The target is 7,8-dihydroneopterin aldolase from Lactobacillales.

Target sequence: MGKIKLNNMQFHTYNGVLVEEKKIGQRIQIDVEIQYPIETQVHDDDLTTTISYADVYDDVANFVNEFNFNLIESVANGLLQLLLAKYPMAEAMTVRIRKVGVPIAGIFDNMEIEVSGVNQHDTK

Starting minibinder sequence: NEEKEEKKKEELKTLKNLLERVKRNLEKIIEIIEDDDDDDEEIEELIEQIEAKIPAMKVVMKLLAQ

Predicted complex (target, then binder):
Amino acid sequence: MGKIKLNNMQFHTYNGVLVEEKKIGQRIQIDVEIQYPIETQVHDDDLTTTISYADVYDDVANFVNEFNFNLIESVANGLLQLLLAKYPMAEAMTVRIRKVGVPIAGIFDNMEIEVSGVNQHDTK
Amino acid sequence: NEEKEEKKKEELKTLKNLLERVKRNLEKIIEIIEDDDDDDEEIEELIEQIEAKIPAMKVVMKLLAQ
């Protein structure tokens, strides 16, 4: 079982619950991990036998740009469900989202949320 | 304009997959009610799973309108 990882995709958004988030915007960082059986499915150096990470990047970018949200938990949940449905050949996916430079009274580099899901292959 | 038609077909397939997963969630809720196994927590969890898919469907619809 292999993994395809898109690490640290960066976006600037104007969503959120805080006034600063809505007016100045904020940078978020997104990771996507895709569990896919590269060892057994990818053959003949053929792009159609893998999952295109360029296509996945476009899906993430479109989702972040088109979805109006208050909570990054909602972004993570919706993005996870989109990717699981669009790539049913993937065994599982993990989505991580980080807020960078959170304007709250606290000292940390960022906050991160993580959601994961599997594609059920209940055969019949 | 074949490239645009292929992209539209792919987006429609994604929407279909999302709808089929929602249908499965709905069918499970109905089954719980029909079995008179009044598990409100499981019903609420299934409703939350449906809710999580709505944003994905809305984004797909916006892409189809482009």

All structures and binding effects described here are predicted by computation, and none is measured in a laboratory.

Round 1. Is the R21Y variant predicted to bind the target less well than the starting design?

Result: Yes, weaker binding is predicted. In the binder's first helix, Arg21 rests on the target's Ala85 and hydrogen-bonds to Asn119 and the Leu84 backbone. The variant cannot be placed reliably, but a rigid tyrosine ring probably cannot reproduce those bonds. The starting design remains the running best.

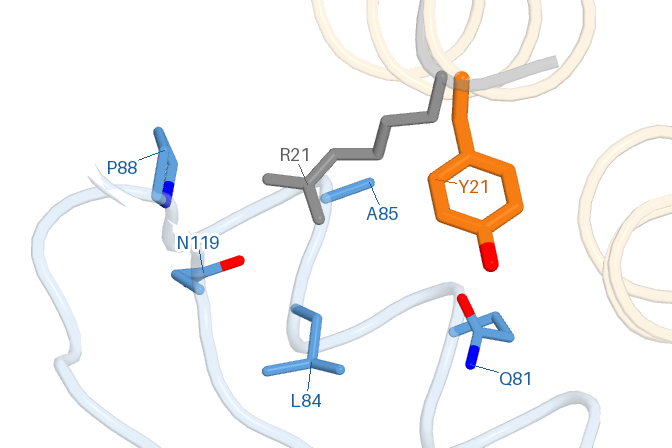
R21Y is overlaid on the earlier pose, with the old side chain gray, the new one orange, and target residues including Leu84, Ala85 and Asn119 blue. Only one of the repeated predictions is pictured each time, with dashes for its possible hydrogen bonds; the text goes by what most predictions agree on, which may be fewer bonds.

Round 2. In which direction does the predicted affinity move with V59L?

Result: Upward. In the binder's second helix, Val59 lies against the target's Phe63, Glu66 and Phe67. The longer leucine keeps these partners, suiting the aromatic patch, and also reaches target Asn62, which binder Leu63 lets go. Among other nearby shifts, binder Lys62 trades a hydrogen bond to the backbone of target Glu66 for a salt bridge. V59L is carried forward.

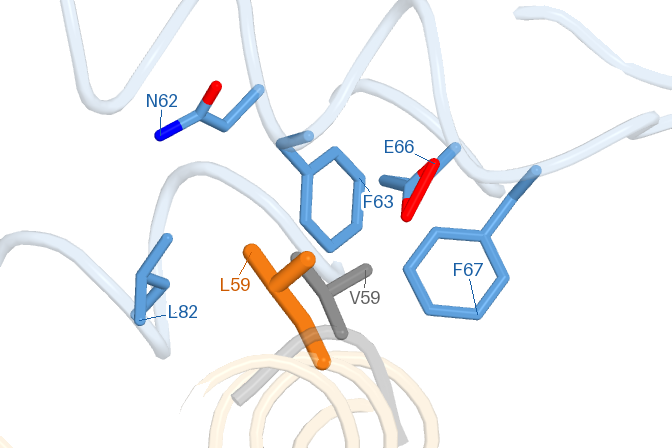
V59L is shown with target Asn62, Phe63, Glu66 and Phe67.

Round 3. State whether A52G is predicted to be favourable or unfavourable for binding.

Result: Unfavourable, by prediction. Ala52, in the binder's second helix, touches target Asn77, and the glycine variant has no dependable pose. Losing the methyl group may cost packing or loosen the helix in this sequence context. Alanine stays.

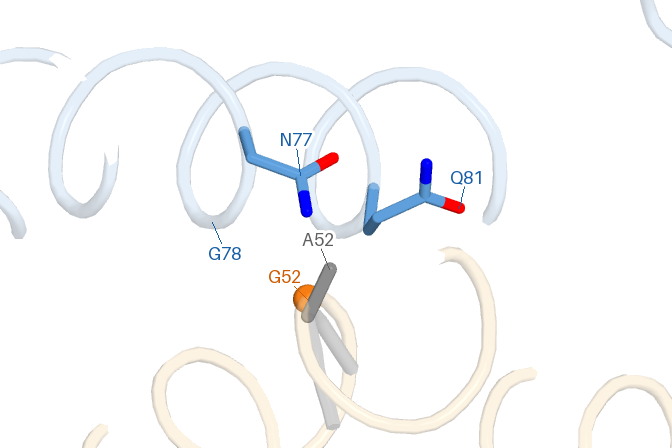
A52G is shown beside target Asn77, Gly78 and Gln81.

Round 4. Rank L18M+A56F+L59H against the running best: which is expected to bind the target more strongly?

Result: The running best, by a wide predicted margin. The binder's Leu18 sits on target Ala85, its Ala56 on Leu82, and its Leu59 on the Phe63 and Phe67 patch. The variant's placement is uncertain, and it is dropped. Crowding at 56 or polarity at 59 could be responsible, but the three mutations cannot be separated.

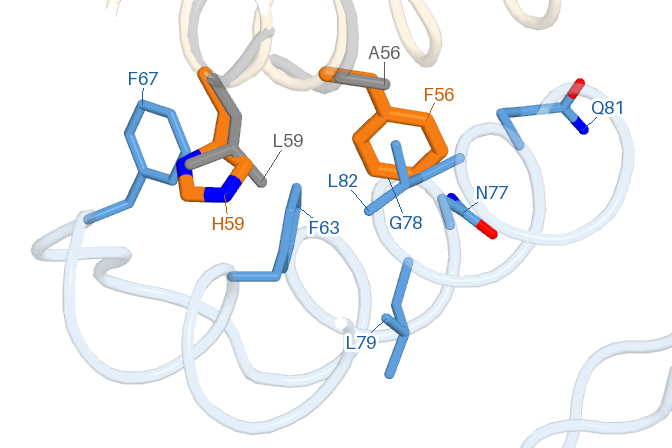
L59H and A56F are overlaid on the earlier pose near target Phe63, Phe67 and Leu82.

Round 5. Is modelled binding to the target preserved in the L59I variant?

Result: No, predicted binding is reduced. Binder Leu59 spans target Asn62, Phe63, Glu66 and Phe67, while isoleucine yields no trustworthy arrangement. The side chains are alike in size and greasiness, so shape is the likely difference. Leucine is retained.

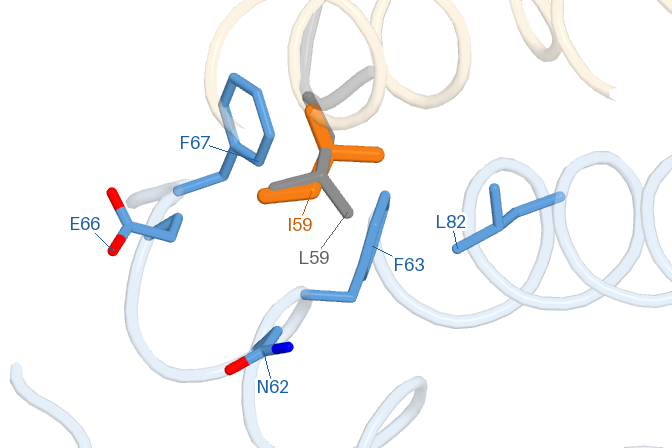
L59I is shown with target Asn62, Phe63, Glu66 and Phe67.

Round 6. Is T14D+K62N expected to bind less well than the running best?

Result: Yes, much weaker binding is predicted. Thr14, in the binder's first helix, nestles against target Ala85 and Lys86, and binder Lys62 pairs with target Glu66. Asparagine cannot form that salt bridge, and aspartate may pack poorly despite the nearby positive charge. With no reliable model of the variant, neither mutation can be singled out, and both are discarded.

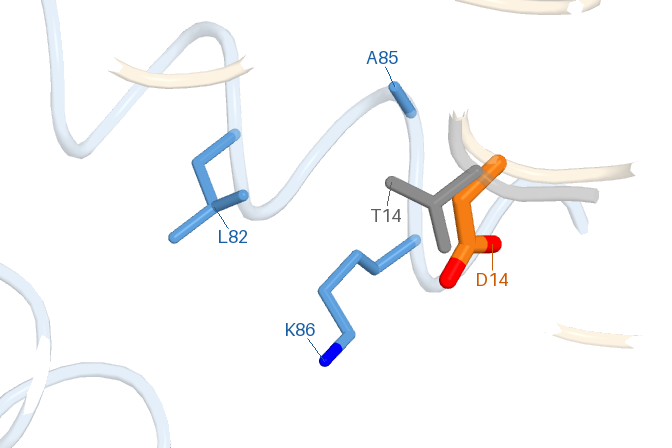
T14D is shown near target Leu82, Ala85 and Lys86.

Round 7. In which direction does the predicted affinity move with T14Y?

Result: Sharply downward. The binder's compact threonine fits against target Ala85 and Lys86, where a tyrosine ring may lack room. This is an inference, as the variant's bound position is unresolved. Thr14 stays.

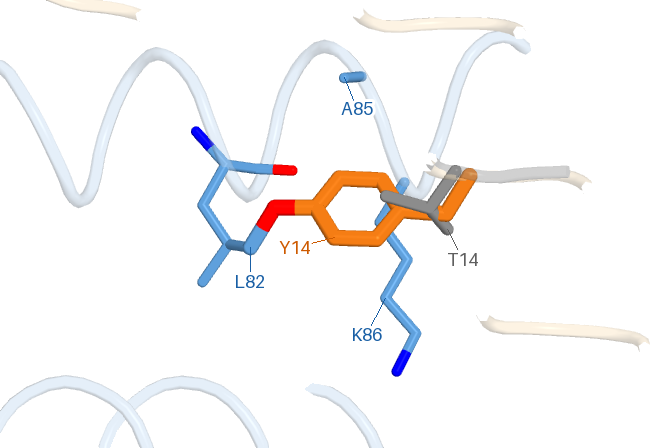
T14Y is shown near target Leu82, Ala85 and Lys86.

Round 8. State whether A52F is expected to be favourable or unfavourable for binding.

Result: Favourable, according to the prediction. Binder Phe52 leans on target Asn77 just as alanine does. The ring may cover more surface, but the unchanged contacts do not explain the gain. A52F joins V59L in the running best.

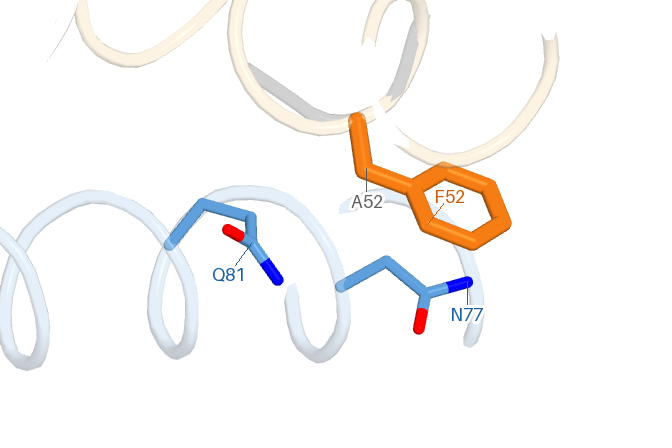
A52F is shown beside target Asn77 and Gln81.

Round 9. Rank R21M+F52G+K53Q against the running best: which is expected to bind more strongly?

Result: The variant is predicted to be stronger. Binder Met21 still rests on target Ala85 but lacks arginine's hydrogen bonds, and binder Gly52 only grazes target Asn77, Gly78 and Gln81. Binder Gln53 keeps lysine's packing against target Gln81 and adds a hydrogen bond, for which its amide is well suited. A backbone hydrogen bond also appears between binder Glu48 and target Asn77.

The new bonds may outweigh the losses, though no single mutation can take the credit. Glycine at 52 is a setback on its own in round 3, so its cost is perhaps offset or altered here. All three mutations are carried forward.

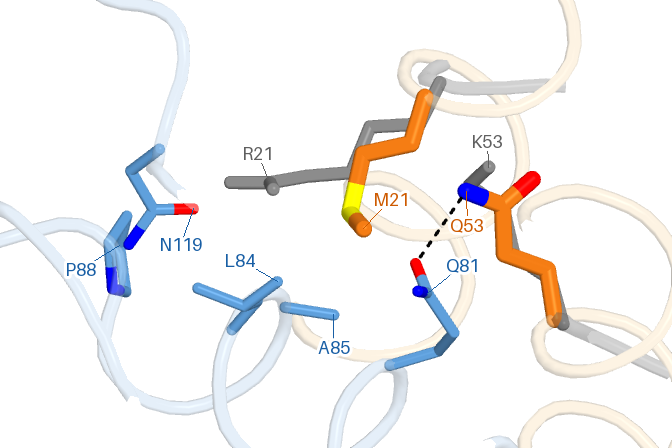
R21M and K53Q are shown with target Gln81, Leu84, Ala85 and Asn119.

Round 10. Is predicted binding preserved in the P55D+K58E variant?

Result: Preserved and improved, as modelled. Binder position 55 shifts its contact from target Phe63 to Phe67. Binder Glu58 only brushes Phe67, where lysine packs, and binder Leu59 loses touch with that ring. These contacts offer no clear reason for a gain, although removing a proline may make the second helix more regular. Both mutations are kept, their separate effects unknown.

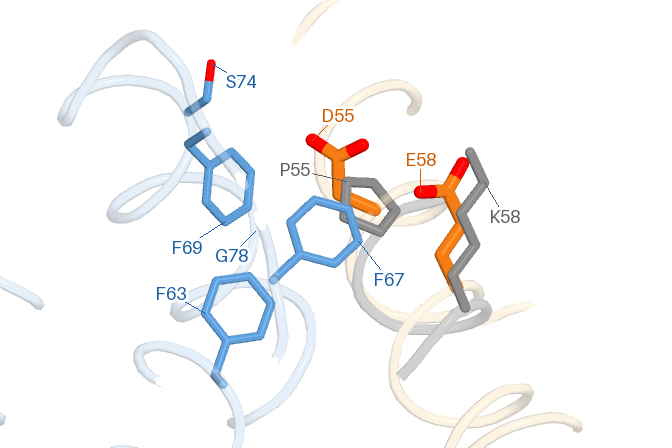
P55D and K58E are shown near target Phe63, Phe67 and Phe69.

Round 11. Is K28S expected to bind less well than the running best?

Result: No, comparable binding is predicted. Lys28, in the binder's first helix, hydrogen-bonds to Gln120 in a target loop, while the short serine makes no lasting contact. That bond apparently contributes little. The running best keeps lysine.

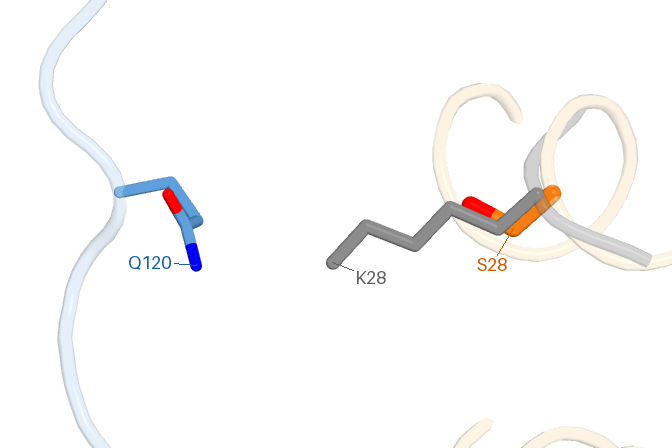
K28S is shown with target Gln120.

Round 12. In which direction does the predicted affinity move with A56E?

Result: Steeply downward. Binder Ala56 sets its methyl group against target Leu82, and the variant has no convincing docked arrangement. Glutamate probably forces both bulk and charge into a tight, nonpolar spot. Ala56 stays.

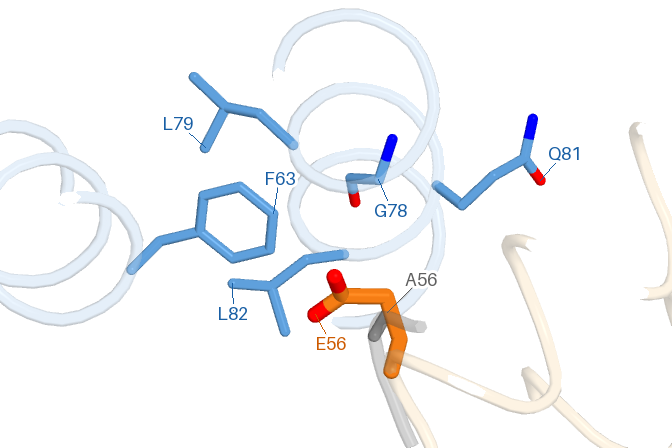
A56E is shown among target Phe63, Gly78, Gln81 and Leu82.

Round 13. State whether E48Q is expected to be favourable or unfavourable for binding.

Result: Neither; it looks neutral in the prediction. Position 48, in the binder's second helix, makes a backbone hydrogen bond to target Asn77 with either residue, which suggests that its charge matters little. Glu48 is retained.

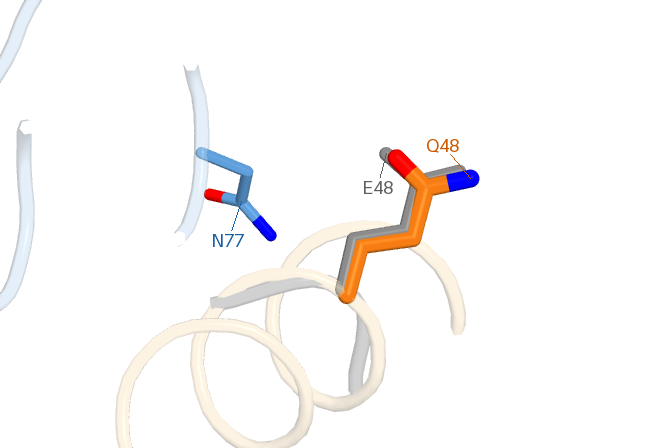
E48Q is shown with target Asn77.

Round 14. Rank L18F+D55E against the running best: which is predicted to bind more strongly?

Result: The running best is expected to bind far more strongly. Binder Leu18 meets target Ala85, and binder Asp55 meets target Phe67. Both replacements are larger and could push the helices off the surface, but the variant cannot be positioned with confidence, and either mutation may be at fault. Neither is kept.

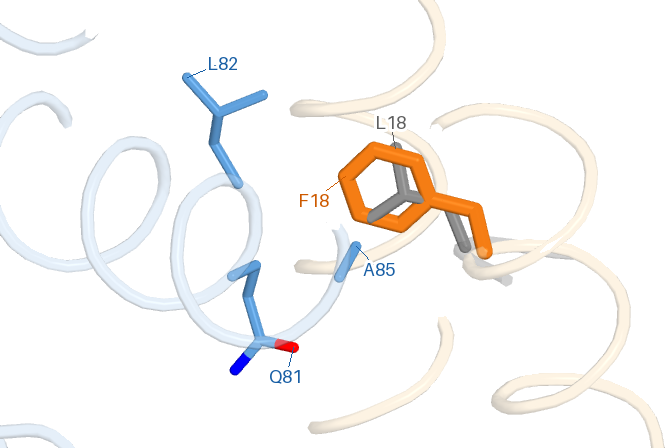
L18F is shown near target Gln81, Leu82 and Ala85.

Round 15. Is predicted binding preserved in the T14N variant?

Result: No, computed binding is reduced. Binder Asn14 still touches target Lys86 but loses threonine's contact with Ala85. Threonine's compact shape and methyl group probably suit this spot, which also fits the tyrosine and aspartate variants. Thr14 remains.

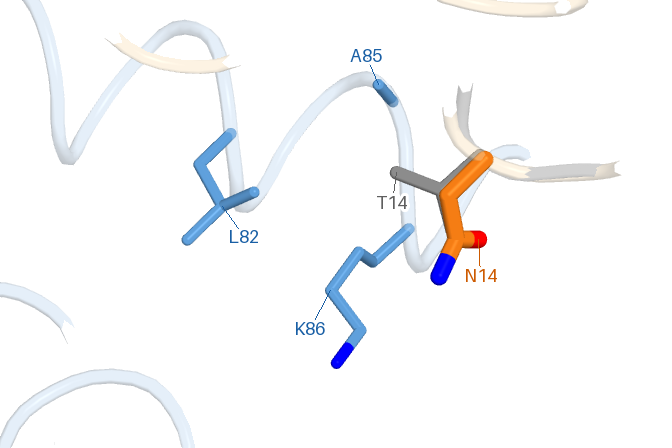
T14N is shown near target Leu82, Ala85 and Lys86.

Round 16. Is L59V expected to bind less well than the running best?

Result: No; better binding is predicted. Binder Leu59 now touches only target Phe63 and Glu66, and valine regains Phe67 as well. Elsewhere, binder Glu11 gains a salt bridge with target Lys86, and binder Gln66 a hydrogen bond to target Glu66. L59V is kept, undoing round 2, which suggests that the best size at 59 depends on the surrounding mutations.

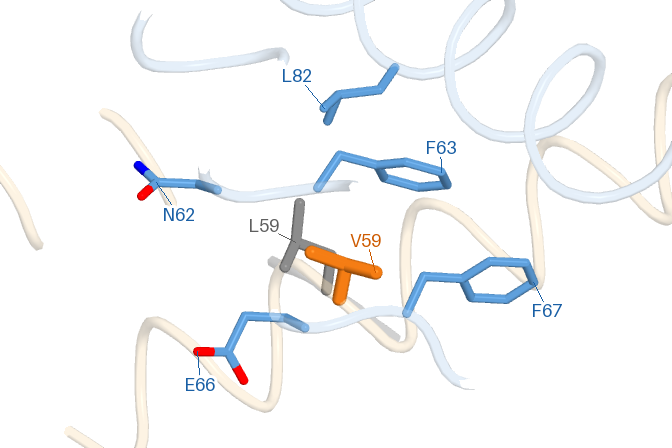
L59V is shown with target Phe63, Glu66 and Phe67.

The best design overall carries R21M+A52G+K53Q+P55D+K58E. It is predicted to bind far better than the starting design, with a confidently modelled interface.

Final sequence: NEEKEEKKKEELKTLKNLLEMVKRNLEKIIEIIEDDDDDDEEIEELIEQIEGQIDAMEVVMKLLAQ

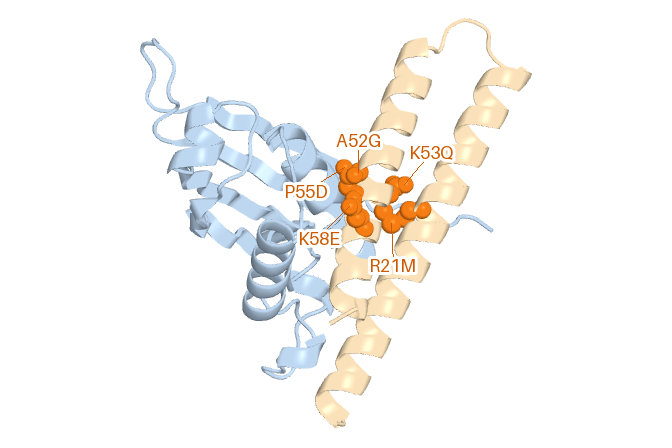
The final complex is shown with the target pale blue, the binder pale orange, and side chains that differ from the start as orange spheres.

For this target, the predictions favour modestly sized side chains that pack closely against its helices. On the binder's first helix, that means a compact Thr14 by target Lys86 and the nonpolar Leu18 and Met21 on target Ala85. On the second, it means a small Ala56 on target Leu82 and an aliphatic residue at 59 against target Phe63 and Phe67, valine in the final setting and leucine in the starting one.

Polar contacts surround this core in the favoured design: binder Gln53 with target Gln81, binder Asn17 with the backbone of target Ala85, binder Glu11 with target Lys86, and binder Lys62 and Gln66 with target Glu66. Binder Asp55 and Glu58 are favoured as a pair, position 52 appears to depend on context, and positions 28 and 48 tolerate the replacements tried.

The predictions argue against tyrosine at binder position 14 or 21, asparagine at 14, glutamate at 56 and isoleucine at 59. Replacing Leu18 or Lys62, or introducing Asp14, Glu55, Phe56 or His59, also looks risky, though that evidence comes only from combined mutations.